The target is 8-oxo-dGTP diphosphatase from Micrococcales.

Target sequence: MIDVVAAVIEEGGRTLACRRSPERHHGGLWEFPGGKVEPGETPEQALVREIREELAVEIEPLEHFTTVEKGELRLIFIRARLLTDRPTGSTDHDRLRWYLPEQLAGVEWAPSDRIAARLLAD

Starting nanobody, numbered sequentially along the chain: QVKLEESGGGLVQAGGSLRLSCAASGRTSSISAVGWFRQTPGKERELVAAIIFLIDMTHYADSVKGRFTISRDNAKSTVYLQMNSLKPEDTAVYYCAAYVYGEVDRYWGPGTQVTVSS

Computed backbone of the complex, before any changes:
């Protein structure tokens, strides 16, 4: 199993979603930002590192939200809040959007993120 | 509620050091993270350093890395900012902010002035 963390970042009742850059696998689909857990890291440590690298913001990991297994991947979704202002760009994404819960069902999610997004919408 | 008070600010020459304290009172056991921010006139507050209690991780702005150290003393409900090799650019009002588990808004202290002279 390969552990991947993804951040459910909420502010003002809205959740951050990030659209994968067109050149990436599943480019143009939306995801919760994150990445692989490295040896010696906890999921929370990996989350903070990945968000800093991709979005150049600082977050506080909060509670575990859900875990989705897909093939050899274990996707660990963790709620988080911003310690800084909202991100304005990303190394891996060409668009950032803040969605209300009722808007999440209409977003074109990457397959790995669709279950988590549906749970947030409920 | 949580109440915060900063201390340790003042006037110091470039190259000098100061240690800021953020003393917390009230429901301090619910604090999950503390950040130090600074603000110069006409600009927005910027995060300088943060400590996330549960995972014992710290963060520093690029402009202060290697010079500033954030730490905490759980017994005294106090978070510190050790500021070394101070530069005139570090002149600002410094604020601590507490993030409380389960609450959306953060708590702010009234701030302490740090002035670094050439």
């Amino acid at each position: 199993m390969i552990d991947v963390v993804a951040a459910v970042i909420e502010e003002g009742g809205r959740t951050l979603a990030c659209r994968r850059s067109p050149e990436r696998h599943h480019g143009g689909l939306w995801e919760f930002p994150g990445g692989k857990v490295e040896p010696g890291e906890t999921p929370e440590q990996a989350l903070v590192r990945e968000i800093r690298e991709e979005l150049a913001v600082e977050i506080e990991p909060l509670e575990h939200f859900t875990t989705v297994e897909k093939g050899e991947l274990r996707l660990i979704f963790i709620r988080a809040r911003l310690l800084t202002d909202r991100p304005t760009g990303s190394t891996d994404h060409d668009r950032l959007r803040w969605y209300l819960p009722e808007q999440l069902a209409g977003v074109e999610w990457a397959p790995s993120d669709r279950i988590a997004a549906r749970l947030l919408a409920d | 509620q949580v109440k915060l008070e900063e201390s340790g600010g003042g006037l110091v020459q470039a190259g000098g050091s100061l240690r800021l304290s953020c003393a917390a009172s009230g429901r301090t056991s619910s604090i999950s993270a503390v950040g130090w921010f600074r603000q110069t006139p006409g600009k927005e507050r910027e995060l300088v350093a943060a400590i996330i209690f549960l995972i014992d991780m710290t963060h520093y702005a690029d402009s202060v890395k290697g010079r500033f150290t954030i730490s905490r003393d759980n017994a005294k409900s106090t978070v510190y900012l050790q500021m070394n090799s101070l530069k005139p650019e570090d002149t600002a009002v410094y604020y601590c902010a507490a993030y409380v588990y389960g609450e959306v808004d953060r708590y702010w202290g009234p701030g302490t002035q740090v002035t670094v002279s050439s």

All structures and binding changes described here are computer predictions, not laboratory measurements.

## Round 1: position 52

I52E replaces a CDR2 isoleucine that rests against target E60, P61 and L83. Predicted binding is reduced, and the starting nanobody remains the working design. The variant has no reliable placement on the target, probably because the swap removes nonpolar surface and sets a negative charge beside target E60.

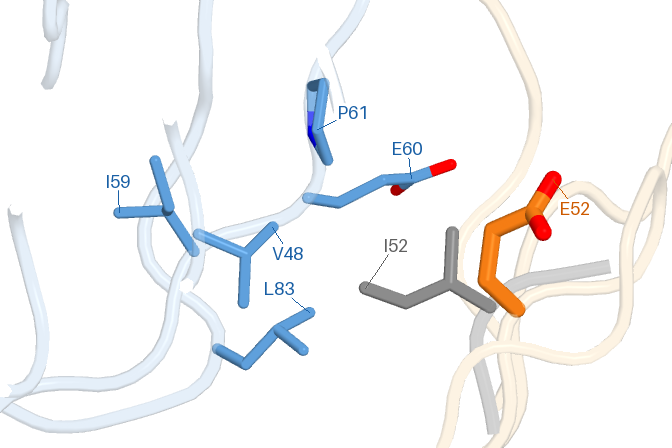
I52E, overlaid on the earlier pose near target E60, P61 and L83, with the old side chain gray, the new one orange and target residues blue. In every panel, a dashed line is a polar contact in that particular model; some don't hold up in repeat predictions, and the text doesn't count them.

## Round 2: position 99

Y99F removes the hydroxyl from a CDR3 tyrosine that lies against target R81 and L83 and hydrogen-bonds to the L83 backbone. Predicted binding is essentially unchanged, and the tyrosine stays. Phenylalanine loses the bond but keeps both packing contacts, while binder L47 gains one with target L83. The ring appears to matter more than its hydroxyl.

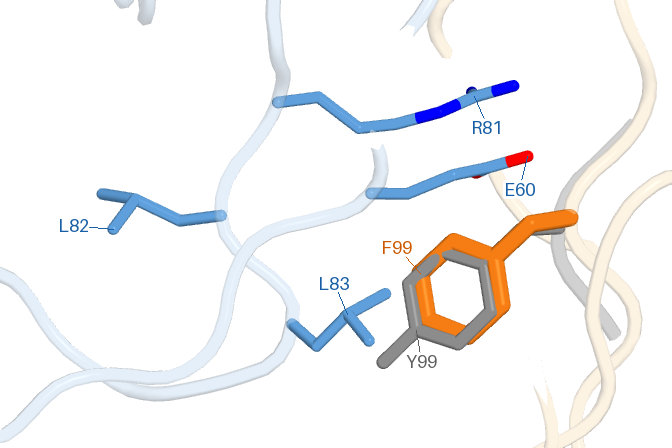
Y99F with target R81, L82 and L83.

## Round 3: position 58

T58D alters a CDR2 threonine that only grazes target R52. The calculation disfavors the swap, and it is dropped. No convincing complex emerges. So marginal a contact does not explain the loss, though extra negative charge may suit this acidic region of the target poorly.

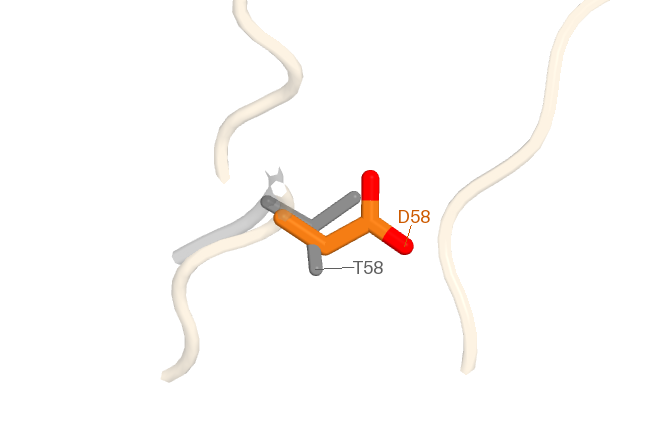
T58D, with no target residue near enough to be drawn.

## Round 4: positions 32 and 55

S32A+I55T changes a CDR1 serine that hydrogen-bonds to target E60 and R81, and a CDR2 isoleucine that contacts target E44 and P61. The pair is predicted to bind much worse and is discarded. Its position on the target is uncertain. Alanine lacks the serine hydroxyl and threonine offers less nonpolar surface than isoleucine, so either swap could be responsible.

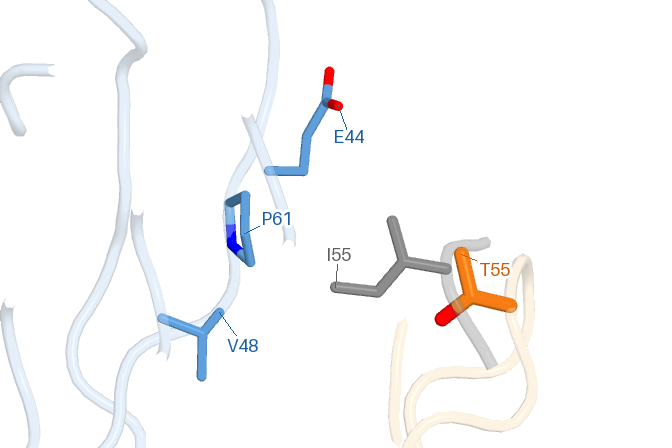
I55T, overlaid on the earlier pose, with target E44, V48 and P61.

## Round 5: position 100

V100G removes the side chain of a CDR3 valine whose backbone hydrogen-bonds to target R81. Predicted binding is sharply reduced, so valine stays. The model finds no dependable pose. Glycine could make the same backbone bond, but its flexibility may loosen the loop that presents it.

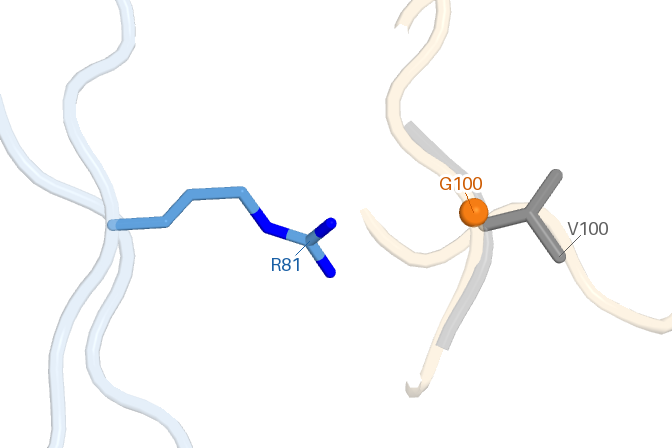
V100G beside target R81.

## Round 6: position 55

I55M exchanges the CDR2 isoleucine lying on target E44 and P61 for another hydrophobic residue. This variant is predicted to bind worse and is set aside. It cannot be placed with confidence. Hydrophobicity alone seems insufficient here: the compact, branched isoleucine may fit against the proline better than a long, flexible chain.

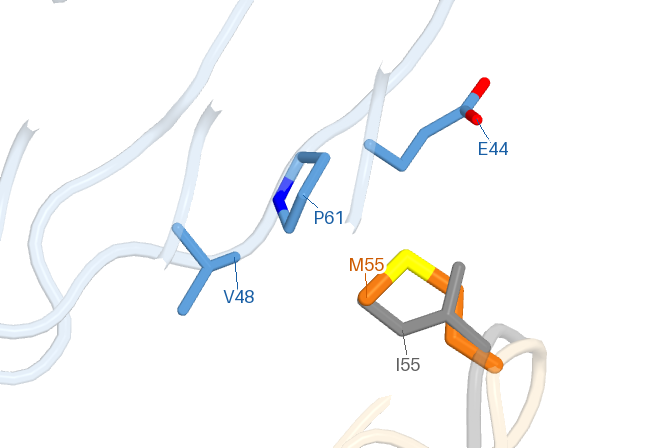
I55M with target E44, V48 and P61.

## Round 7: position 59

H59I replaces a CDR2 histidine that both touches and hydrogen-bonds to target E58. Predicted binding is greatly improved, and the variant becomes the working design. Isoleucine gives up the bond and keeps the packing. A plausible reason is that it covers the glutamate's nonpolar stem well, whereas a hydrogen bond at a protein surface often gains little over bonding to water.

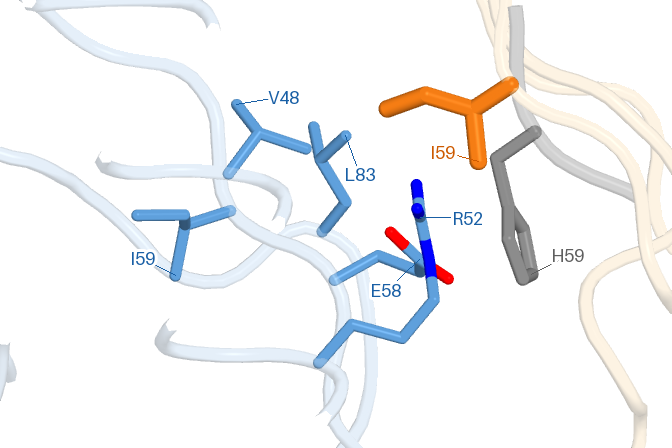
H59I with target V48, R52, E58 and L83.

## Round 8: position 50

A50D puts an acid in place of a CDR2 alanine that just brushes target L83. The calculation strongly disfavors it, and alanine is retained. No well-defined complex results. A carboxylate beside a leucine would probably shed water without finding a polar partner in return.

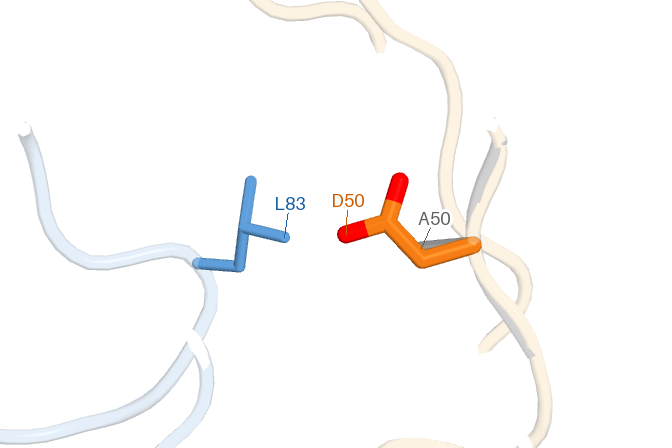
A50D, overlaid on the earlier pose, beside target L83.

## Round 9: position 57

M57F changes a CDR2 methionine that lies across Q45 and V48 on a target helix. Predicted binding is reduced, and the swap is not kept. Phenylalanine still meets V48 but loses Q45, suggesting that a rigid ring follows the helix surface less well than a flexible chain.

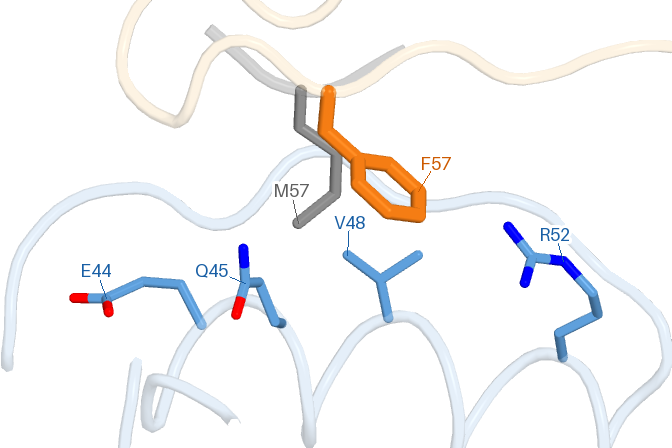
M57F with target E44, Q45, V48 and R52.

## Round 10: positions 32 and 100

S32R+V100R replaces the serine bonded to target E60 and R81 and the valine whose backbone bonds to R81. The double variant is predicted to bind far worse and is abandoned. Binder R100 preserves the backbone bond, but R32 only skims the serine's partners, and binder A33 loses its packing against target E60. Lost bonds and added positive charge near target R81 may both contribute; the two swaps cannot be separated.

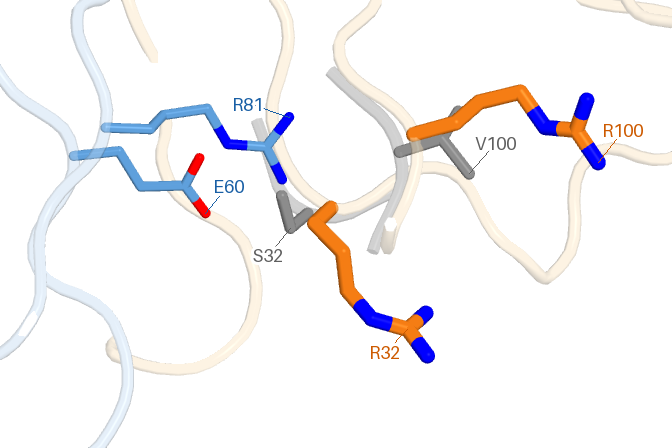
S32R+V100R with target E60 and R81.

## Round 11: position 54

L54R changes a CDR2 leucine that has no consistent contact with the target. The calculation favors this swap, which joins H59I in the working design. Arginine forms a salt bridge with target E44 and hydrogen-bonds to the backbone of target P61 and L62. Its reach and several donor groups likely put an idle position to use, outweighing the loss of binder A33's packing on target E60.

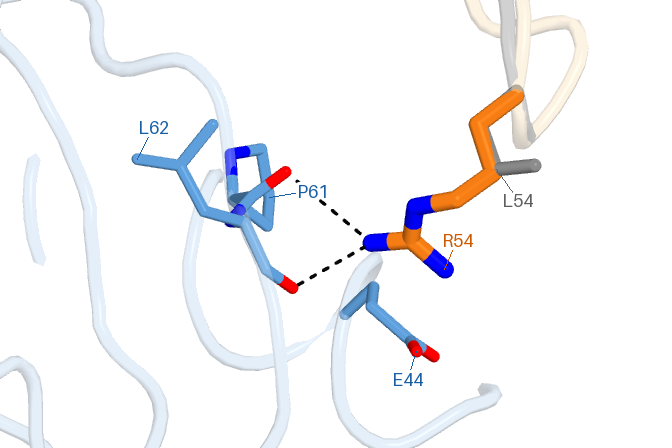
L54R with target E44, P61 and L62.

## Round 12: positions 59 and 99

I59H+Y99F restores histidine where isoleucine rests on target E58, and again alters the tyrosine that contacts target R81 and L83. Predicted binding is much reduced, leaving the working design as it was. Histidine regains its bond to E58, phenylalanine lacks the bond to the L83 backbone, and binder I52 gains packing on L83. Since Y99F alone was neutral and H59I alone strongly favored, the reversal at 59 is the likelier cause.

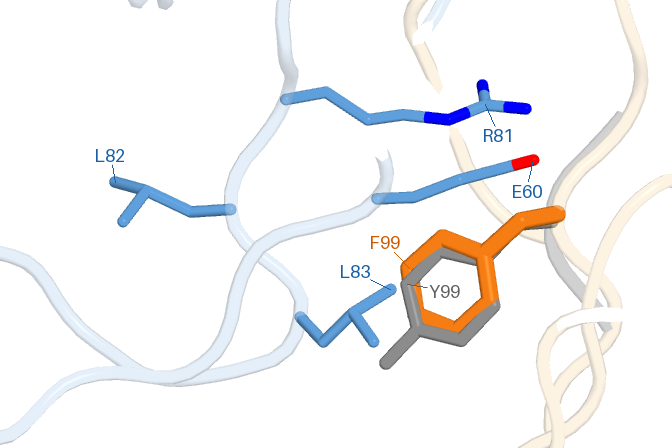
Y99F with target E60, R81, L82 and L83.

## Round 13: positions 59 and 101

I59H+Y101R replaces the isoleucine on target E58 and a CDR3 tyrosine in faint contact with target R81. The combination is predicted to bind worse and is not adopted. Histidine now packs against and hydrogen-bonds to both target R52 and E58, and binder I52 again picks up target L83, while binder R101 stays peripheral. The result fits a preference for isoleucine at 59 despite histidine's extra bonds, although the effect of Y101R is not isolated.

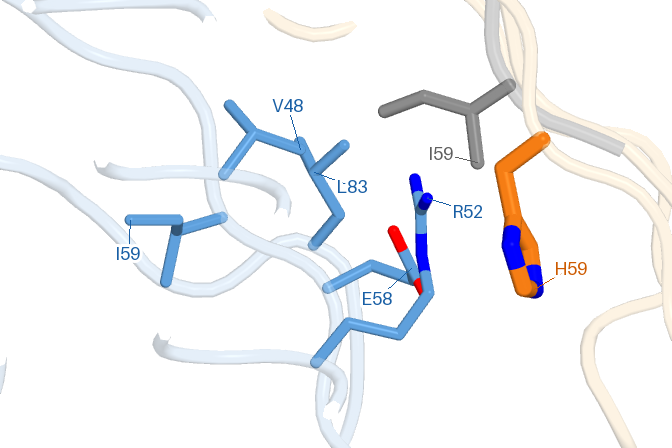
I59H with target V48, R52, E58 and L83.

## Round 14: position 50

A50F enlarges the CDR2 alanine that lightly touches target L83. Predicted binding is heavily reduced, and the swap is rejected. The ring does pack against L83, but the hydrogen bond from binder Y99 shifts from the backbone of target L83 to that of L82. With both aspartate and phenylalanine disfavored, the site seems to have room only for a small side chain.

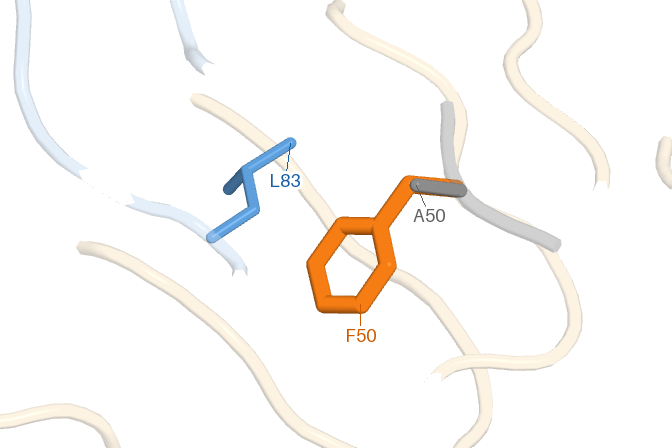
A50F beside target L83.

## Round 15: position 33

A33R lengthens a CDR1 alanine that now makes only glancing contact with target E60. The variant is predicted to bind much worse, so alanine remains. No trustworthy pose is found. Arginine could in principle pair with the glutamate, but it may be too bulky for this spot.

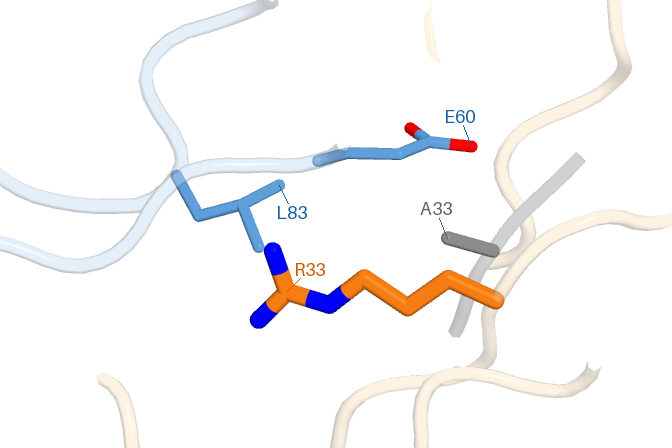
A33R with target E60 and L83.

## Round 16: positions 33 and 99

A33I+Y99T changes the same alanine near target E60, along with the tyrosine that packs against target R81 and L83 and bonds to the L83 backbone. The calculation strongly disfavors the pair, and neither is kept. The binding arrangement is unresolved. Crowding at 33 would agree with round 15, but removing the ring at 99 could be just as costly.

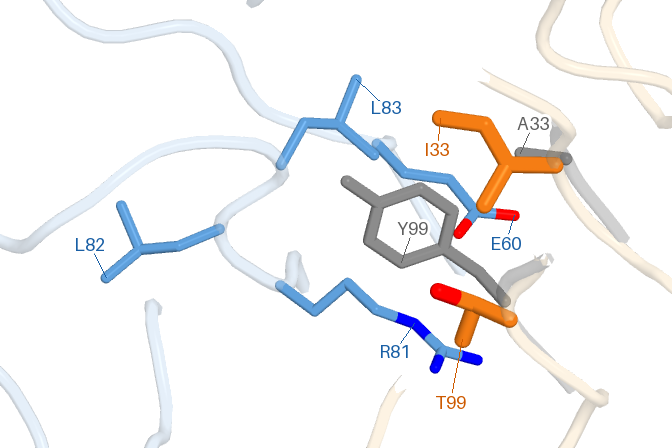
A33I+Y99T, overlaid on the earlier pose, with target E60, R81, L82 and L83.

## Round 17: positions 54 and 102

R54I+G102P replaces the arginine engaging target E44, P61 and L62, and a CDR3 glycine that skims target R81. Predicted binding is severely reduced, and the working design stands. Neither new residue holds a contact, though binder Y101 gains one with target L62. Losing the arginine's bonds probably hurts, given round 11, and proline may also distort the loop.

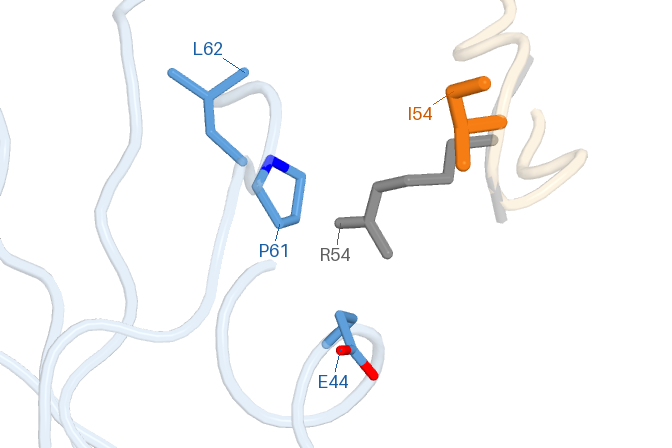
R54I with target E44, P61 and L62.

## Round 18: positions 101 and 104

Y101H+V104E changes two CDR3 residues, the tyrosine grazing target R81 and a valine with no lasting target contact. Predicted binding is improved, and both swaps enter the working design. Binder H101 remains marginal, while binder E104 packs against target E11 and hydrogen-bonds to the backbone of target G12. This added foothold may explain the gain, but neither swap is tested alone.

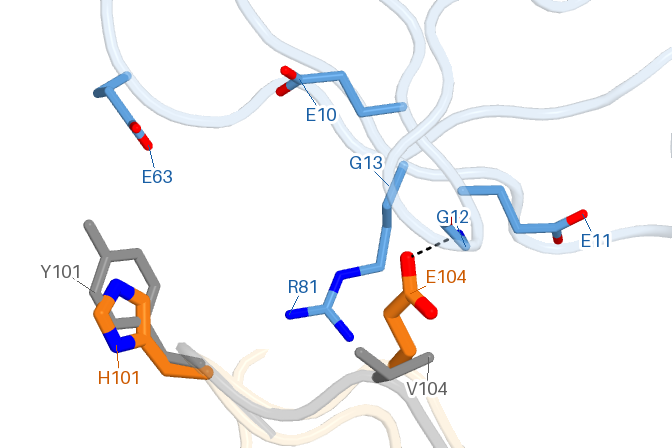
Y101H+V104E with target E10, E11, G12, G13 and R81.

## What the target asks of a binder

The best design overall carries L54R+H59I+Y101H+V104E. It is predicted to bind far better than the starting nanobody, with a confidently modelled interface.

Final sequence: QVKLEESGGGLVQAGGSLRLSCAASGRTSSISAVGWFRQTPGKERELVAAIIFRIDMTIYADSVKGRFTISRDNAKSTVYLQMNSLKPEDTAVYYCAAYVHGEEDRYWGPGTQVTVSS

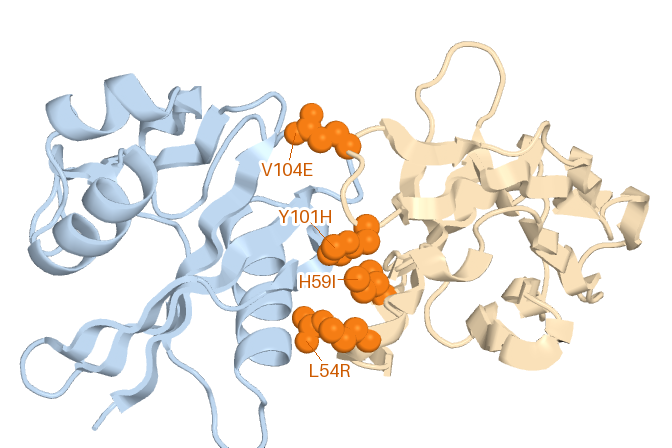
The final complex, with the target pale blue, the binder pale orange and side chains that differ from the start as orange spheres.

The predictions favor nonpolar packing from CDR2, even against the target's acidic residues: binder I59 on target E58, I52 on E60, I55 on E44 and P61, and a flexible M57 on Q45 and V48. At the edge of this patch they favor arginine at binder position 54, which reaches target E44 and the backbone of P61 and L62. Binder S32 adds a hydrogen bond to target E60, though it is never varied alone.

In CDR3, the calculation favors keeping an aromatic ring at 99 against target R81 and L83, and valine over glycine at 100, whose backbone, like that of binder E103, bonds to R81. Binder E104, favored together with H101, extends the interface to target E11 and G12. The unedited binder R106 also bonds to the target L83 backbone and forms a salt bridge with target D85 in the final model.

The predictions argue against enlarging the binder's alanines at 33 and 50, placing acids at 50, 52 or 58, using methionine at 55 or phenylalanine at 57, and restoring histidine at 59. At this site, a well-fitting side chain appears to count for more than an extra hydrogen bond.